Mutational analysis of a minibinder designed against PulS

The starting design was a 66-residue minibinder that presented three strands and a helix to a largely helical surface of its target, the pullulanase secretion protein PulS from Gammaproteobacteria. Every structure and outcome described here was computed, and none was measured.

Target sequence: MRNFILFPMMAVVLLSGCQQNRPTTLSPAVSGQAQLEQLASVAAGARYLKNKCNRSDLPADEAINRAAINVGKKRGWANIDANLLSQRSAQLYQQLQQDSTPEATKCSQFNRQLAPFIDSLRDNK

Starting binder sequence: DESRMYEIRLDGYSFLLVARKDGGNVTILFQLPSSDDPDSDESWDSLIEAFEKNKEEIKAKILAAQ

Computed backbone of the complex, before any changes:
Amino acid sequence: MRNFILFPMMAVVLLSGCQQNRPTTLSPAVSGQAQLEQLASVAAGARYLKNKCNRSDLPADEAINRAAINVGKKRGWANIDANLLSQRSAQLYQQLQQDSTPEATKCSQFNRQLAPFIDSLRDNK
Amino acid sequence: DESRMYEIRLDGYSFLLVARKDGGNVTILFQLPSSDDPDSDESWDSLIEAFEKNKEEIKAKILAAQ
Repeated sequence: MRNFILFPMMAVVLLSGCQQNRPTTLSPAVSGQAQLEQLASVAAGARYLKNKCNRSDLPADEAINRAAINVGKKRGWANIDANLLSQRSAQLYQQLQQDSTPEATKCSQFNRQLAPFIDSLRDNK
Repeated sequence: DESRMYEIRLDGYSFLLVARKDGGNVTILFQLPSSDDPDSDESWDSLIEAFEKNKEEIKAKILAAQ
């Protein structure tokens, strides 16, 4: 008398329907500390351009920091603390001022390297 | 002691760094990656990922540089 080997199949059904592995990460993890360092470096370089390279067209430091955070958010870096970014950016700016590389060289390099970020600042719409 | 600016080129990227050498150690104080191609429209997140993937090789190149 064979009734019904229906039981074995029931457990399998529960697992087979959920094969949706969403790729929730666009890239392998850039650590939160690395994310902070990169965004703070961008903000510090922009601050150097404003203060040392006659880029008076650049906005206030808080707007620069906000733009850096927004770049991070668009890339999935949503956990960047604004206060830590501001503190780290100021520290990095001080290091850039202390660096012995000639100011003209820093200005030339930062104007070139930061052009994409500077363009994003000018989208003040 | 005193930090210096280094430009390190690696596989189509240009890394602008301020670093201090202390014996066999390199401390990166500032990093700003860029594409080596002036016509590149590579996004900022891709440049930052490239820096993190290559960080140890970048330090090695700074050690070898003057």

On the binder's third strand, F30 lay among target S41, L92, L96 and F110, L32 rested against target V42, F110 and L114, and Q31 made a backbone hydrogen bond to target S41. Binder M5 and L16, on the first and second strands, also reached target F110. From the binder's helix, W44 met target V42, D45 formed a salt bridge with target R75, I48 touched target Q38 and W77, and E52 touched target A34. Each step applied mutations to the running best, initially this design, and was compared with it.

Step 1. L to S at position 16 and F to D at position 30 together ranked far lower. Binder L16 had contacted target Q109 and F110, and binder F30 had occupied the neighbouring hydrophobic patch. The variant had no reliable predicted pose, plausibly because small polar side chains could not cover that surface. The loss could not be apportioned between the mutations.

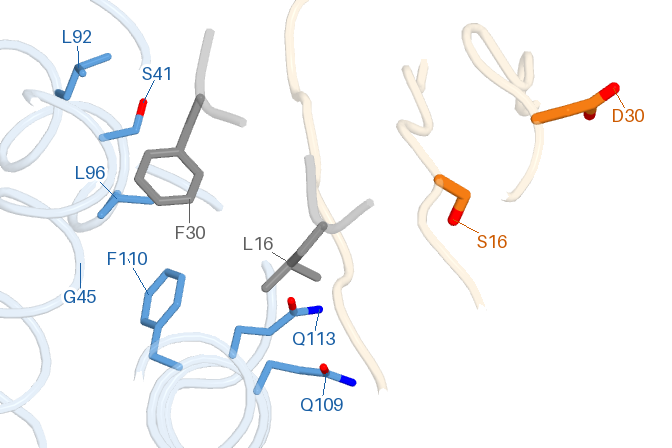
Binder F30D and L16S, laid onto the earlier pose near target L92, L96, Q109 and F110, with old side chains in gray, new ones in orange and target residues in blue. Each close-up shows one of several predicted models, with close polar atoms joined by dashes; some don't hold up in repeat predictions, and the text doesn't count them.

Step 2. With M to R at position 5 and I to E at position 48, computed binding went down sharply. Binder M5 had lain along target T101, K106 and F110, and binder I48 against target Q38 and W77. Both mutations put charge where a nonpolar side chain had met an aromatic ring, a possible cause, but the new complex was too uncertain to interpret.

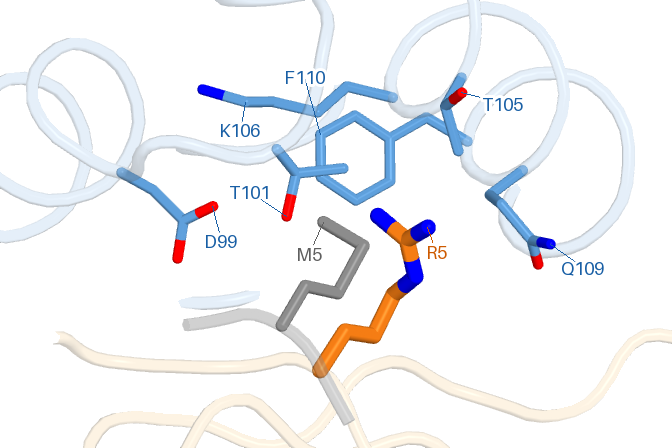
Binder M5R beside target T101, K106, Q109 and F110.

Step 3. Q to F at position 31, D to P at position 45 and E to L at position 52 jointly underperformed in silico. No dependable pose emerged. Proline could not keep the salt bridge to target R75 and may have distorted the binder's helix, although the mutations beside target S41 and A34 could also have contributed.

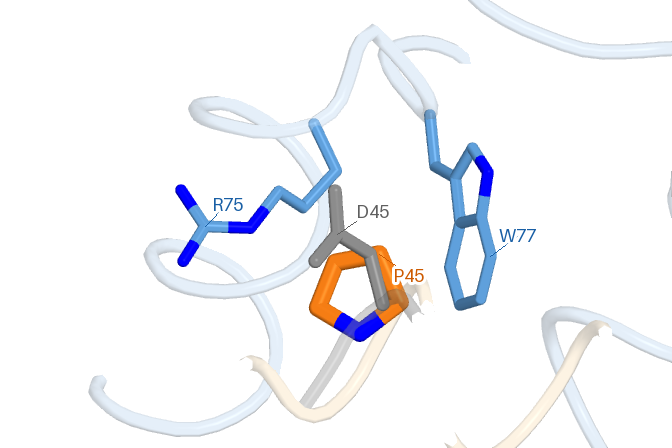
Binder D45P, overlaid on the earlier pose near target R75 and W77.

Step 4. The combination of E to S at position 2, F to T at position 30 and Q to T at position 31 was predicted to be deleterious. Binder E2 had only grazed target S100, whereas binder F30 had been well packed, making the missing ring a likelier cause. The variant's placement was uncertain, and no mutation was isolated.

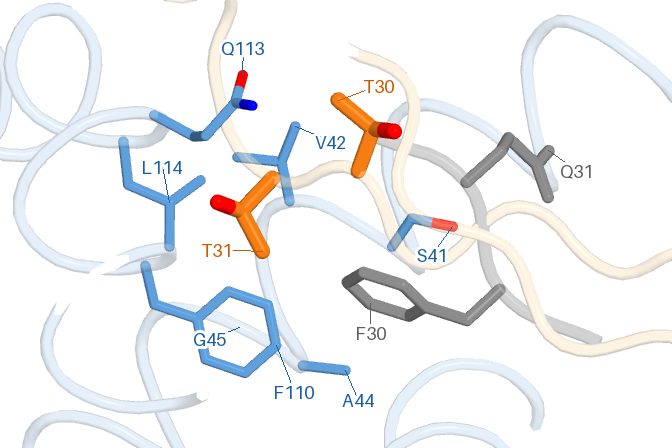
Binder F30T and Q31T, superposed on the earlier pose by target S41, V42, A44 and F110.

Step 5. F to D at position 30, made alone, ranked far lower. This mutation was enough to leave the binder without a credible pose, with no need for the serine of step 1. Aspartate is short and costly to remove from water, so it probably suited target L92, L96 and F110 poorly.

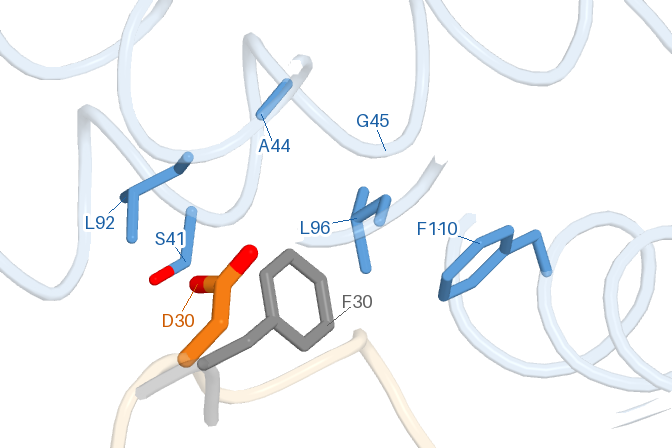
Binder F30D, laid onto the earlier pose among target S41, L92, L96 and F110.

Step 6. F to Q at position 30 was predicted to be strongly deleterious. Again the binder could not be placed reliably. Because glutamine is uncharged and longer than aspartate, the result suggested that this patch needed nonpolar packing and that avoiding charge was not sufficient.

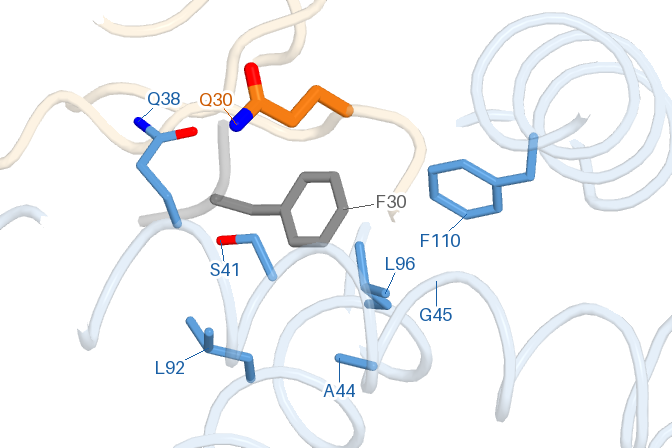
Binder F30Q, overlaid on the earlier pose among target S41, L92, L96 and F110.

Step 7. A variant with M to R at position 5, L to E at position 32 and D to H at position 45 underperformed by a wide margin in silico. Its pose was unresolved. Binder M5 and L32 had both touched target F110, so charges there may have disrupted hydrophobic packing. The acidic partner of target R75 was removed as well.

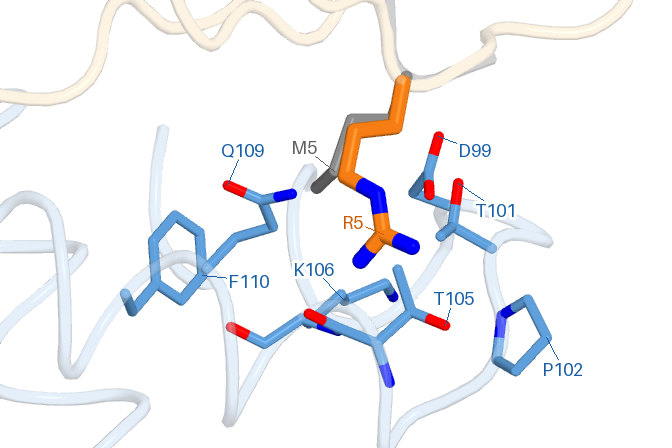
Binder M5R, superposed on the earlier pose near target T101, K106 and F110.

Step 8. S to N at position 3 with F to L at position 30 was predicted to be neutral, and the starting design remained the running best. Binder L30 kept contact with target S41, L92 and L96 but not F110. Binder N3 hydrogen-bonded to target Q95 and, through the backbone, S100, where serine had bonded to target D99. A smaller hydrophobic residue thus appeared tolerable at position 30, though the asparagine may have offset a loss.

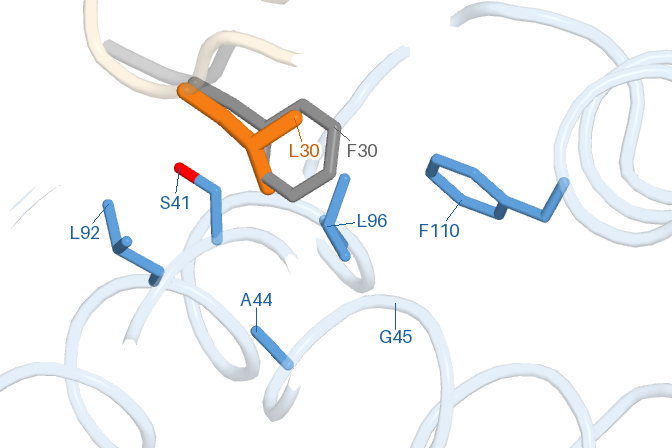
Binder F30L with target S41, L92, L96 and F110.

Step 9. Q to K at position 31 ranked far higher and became the running best. Like glutamine, lysine made a backbone hydrogen bond to target S41, so its own contacts did not explain the gain. Attraction to the nearby target E37 was conceivable, but no salt bridge appeared. Elsewhere, binder E7 gained hydrogen bonds to target Q109 and Q113.

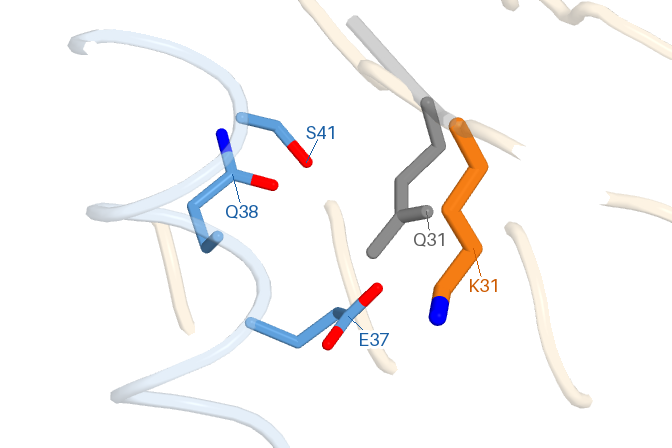
Binder Q31K beside target E37, Q38 and S41.

Step 10. After P to V at position 33, W to M at position 44 and D to M at position 45, computed binding went up, and all three were carried forward. Binder V33 kept the backbone hydrogen bond to target Q38. In the step 9 design, binder W44 had touched target Q38, L39, V42, V71 and W77, whereas methionine met target R75 and W77. Position 45 exchanged target V30 and W77 for S31, and binder L32 gained contact with target S41. These shifts did not reveal which mutation helped.

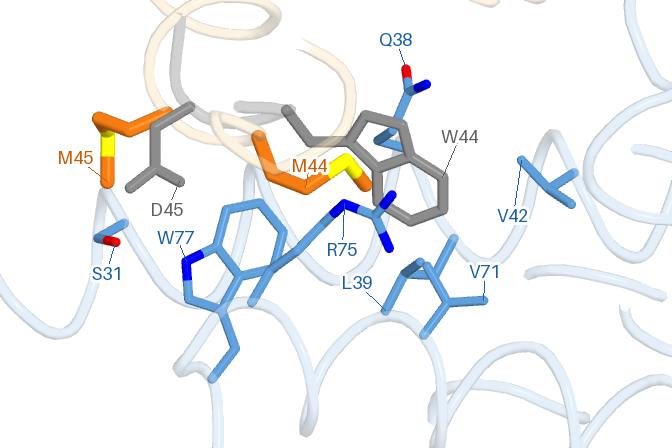
Binder W44M and D45M with target S31, Q38, V42, R75 and W77.

Step 11. L to R at position 16 ranked lower. Arginine retained leucine's contacts with target Q109 and F110 and added hydrogen bonds to target Q109 and Q113, but it brought a positive charge close to target R112. That repulsion, along with the lost bond between binder E7 and target Q109, may have outweighed the additions.

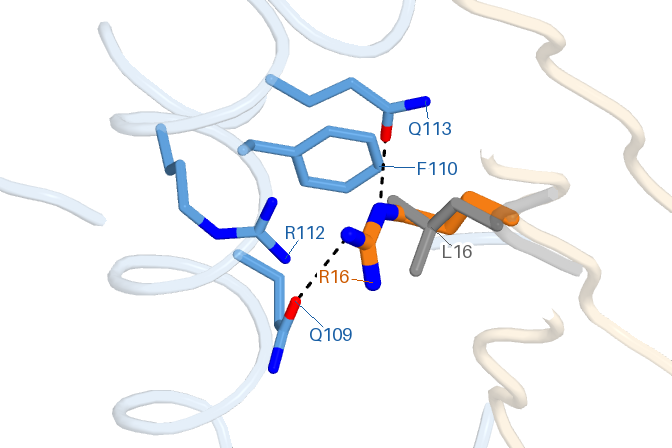
Binder L16R near target Q109, F110, R112 and Q113.

Step 12. L to F at position 16 sent computed binding steeply down. The ring touched target Q109 and Q113 but lost leucine's contact with target F110, and binder S14 no longer hydrogen-bonded to target Q113. Hydrophobicity alone was apparently insufficient here, perhaps because a rigid, bulkier side chain unsettled its neighbours.

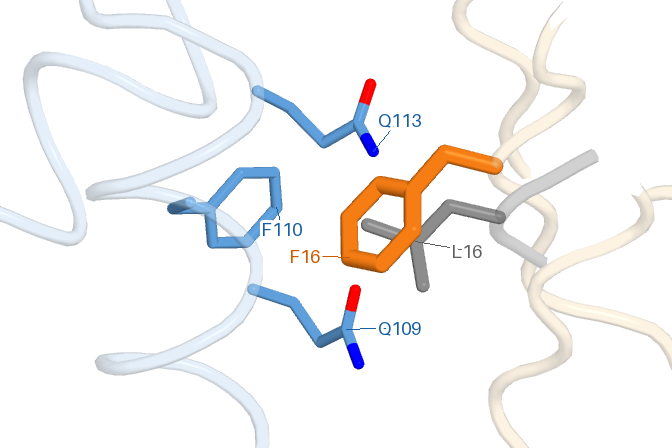
Binder L16F beside target Q109, F110 and Q113.

Step 13. M to W at position 44 and M to D at position 45 outperformed the running best in silico and were kept. The restored tryptophan spread over target V71 and G72 as well as R75 and W77, while the aspartate left target S31 to touch V30 and hydrogen-bond to W77. The design now differed from that of step 9 only by binder V33, which pointed to valine as the useful mutation in step 10.

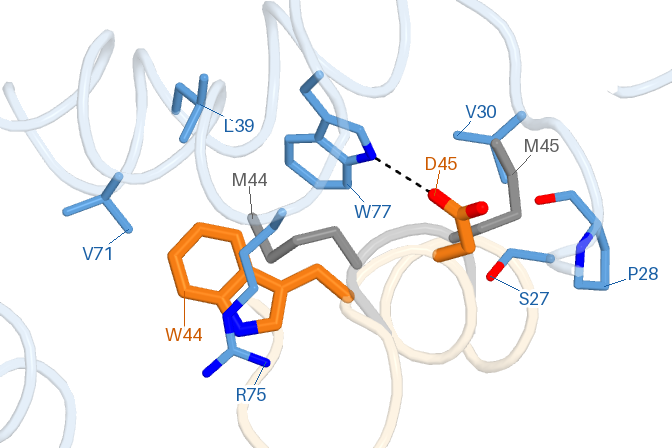
Binder M44W and M45D with target V30, V71, R75 and W77.

Step 14. I to K at position 48 was predicted to be deleterious. Isoleucine had nestled against target V30, A34 and W77, whereas lysine reached only target S31 and A34. Binder D45 also lost its contacts with target V30 and W77. A flexible, charged side chain probably fitted this nonpolar cluster less well.

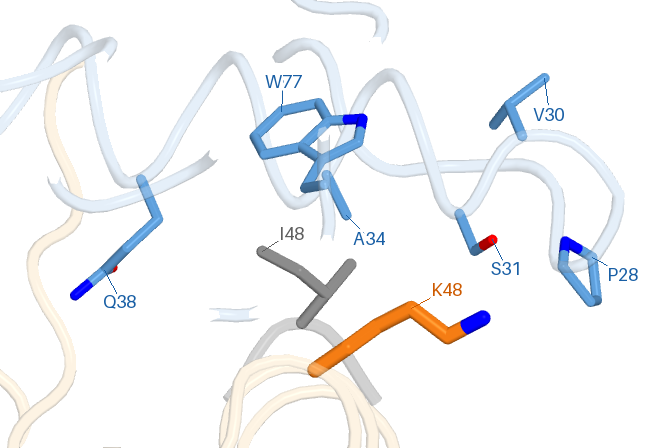
Binder I48K among target V30, S31, A34 and W77.

Step 15. R to H at position 9, L to D at position 32 and L to M at position 47 together ranked far lower. Binder D32 hydrogen-bonded to target Q38 and Q113 but gave up leucine's packing against target S41, V42, F110 and L114. Binder H9 and M47 made no consistent contact with the target, so position 32 was the likeliest cause, though it was not tested alone.

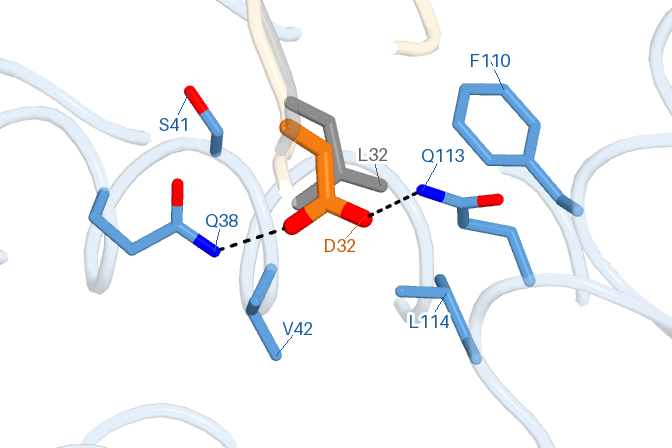
Binder L32D with target Q38, V42, F110, Q113 and L114.

Step 16. E to H at position 7, W to D at position 44 and E to Y at position 49 left computed binding about level and were not retained. Binder H7 kept a hydrogen bond to target Q113 but lacked glutamate's salt bridge to target R112. Binder D44 only skimmed target R75 and W77, and binder Y49 met target L26 instead of V30. Either the tryptophan's packing was dispensable or another mutation compensated.

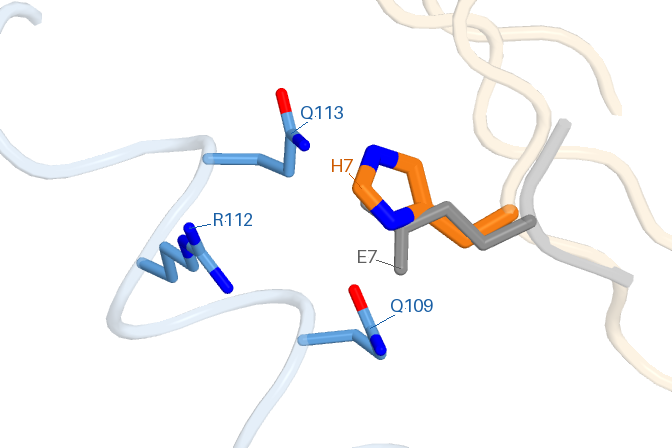
Binder E7H beside target Q109, R112 and Q113.

Step 17. E to P at position 2 and E to D at position 7 were jointly predicted to be neutral, leaving the running best unchanged. Position 2 remained at the fringe of the interface, by target S100. The shorter binder D7 still touched target Q109 but lost the hydrogen bonds to target Q109 and Q113 and the salt bridge to R112.

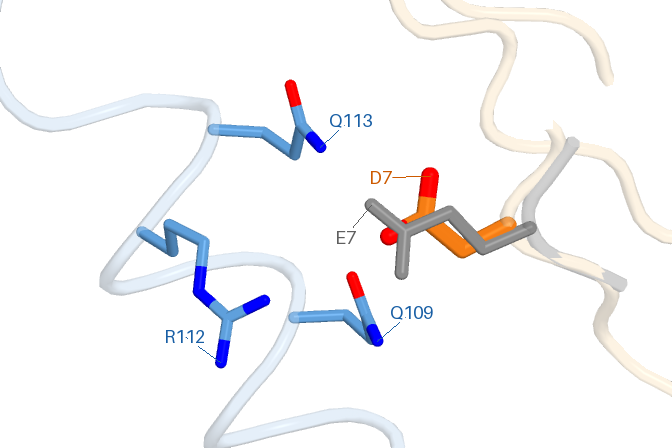
Binder E7D near target Q109, R112 and Q113.

Step 18. E to D at position 7, on its own, ranked about the same and was not adopted. The same polar contacts disappeared, now with no proline to mask a cost. These bonds therefore seemed to add little, perhaps because water competes for such groups, and they were unlikely to account for the gain in step 9.

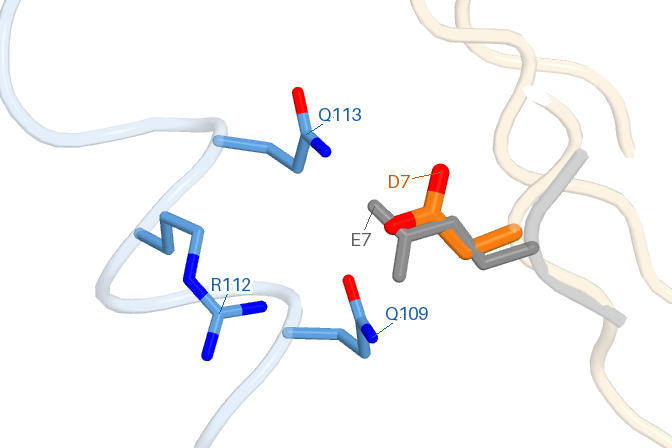
Binder E7D as a single mutation, with target Q109, R112 and Q113.

Step 19. The variant combining L to Q at position 16, W to Q at position 44 and D to F at position 45 underperformed in silico. Binder Q16 hydrogen-bonded to target Q109 but lost target F110. Binder Q44 replaced broad packing with a backbone hydrogen bond to target W77, and binder F45 moved to target S31. Reduced nonpolar contact at positions 16 and 44 was a plausible cause, but the effects were not separable.

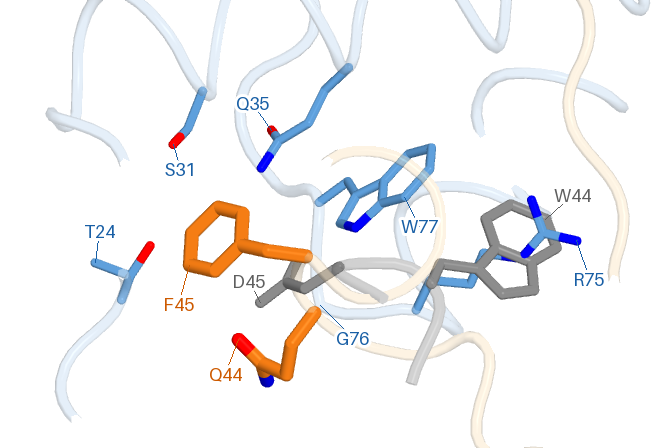
Binder W44Q and D45F near target S31, R75 and W77, with the old binder laid onto the new pose.

The best design overall came from step 13. It ranked far higher than the starting design and differed from it only by Q to K at position 31 and P to V at position 33. Its interface was predicted with confidence.

Final binder sequence: DESRMYEIRLDGYSFLLVARKDGGNVTILFKLVSSDDPDSDESWDSLIEAFEKNKEEIKAKILAAQ

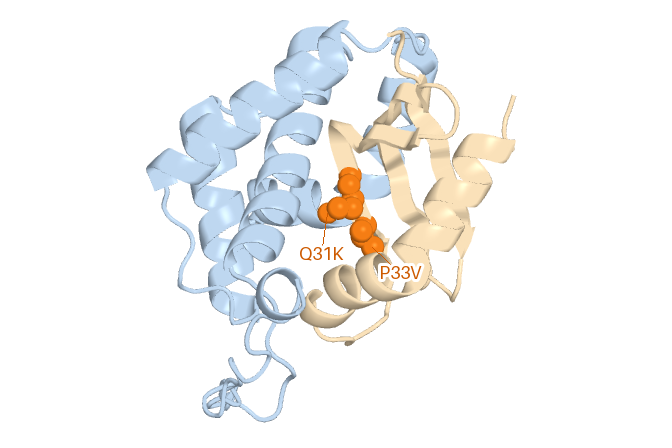
The final complex, with the target in pale blue, the binder in pale orange and the mutated binder side chains K31 and V33 as orange spheres.

The predictions favoured a binder whose third strand covered the hydrophobic surface around target F110. That meant phenylalanine, or possibly leucine, at position 30 against target L92 and L96, and leucine at position 32 against target V42 and L114. Lysine was preferred to glutamine at position 31 and, by inference, valine to proline at position 33, with backbone hydrogen bonds to target S41 and Q38 preserved. Leucine was the best residue tried at position 16, and methionine at position 5 appeared worth keeping, although it was only replaced alongside other mutations.

On the binder's helix, the predictions favoured nonpolar isoleucine at position 48 beside target W77. Tryptophan and aspartate at positions 44 and 45 ranked above a pair of methionines, though the tryptophan was replaceable in one combination. Elsewhere, positions 2 and 7 tolerated change. The predictions argued against polar or charged residues at position 30 and probably 32, lysine at position 48, and arginine or phenylalanine at position 16. New hydrogen bonds did not rescue computed binding in variants that lost nonpolar packing at position 16 or 32.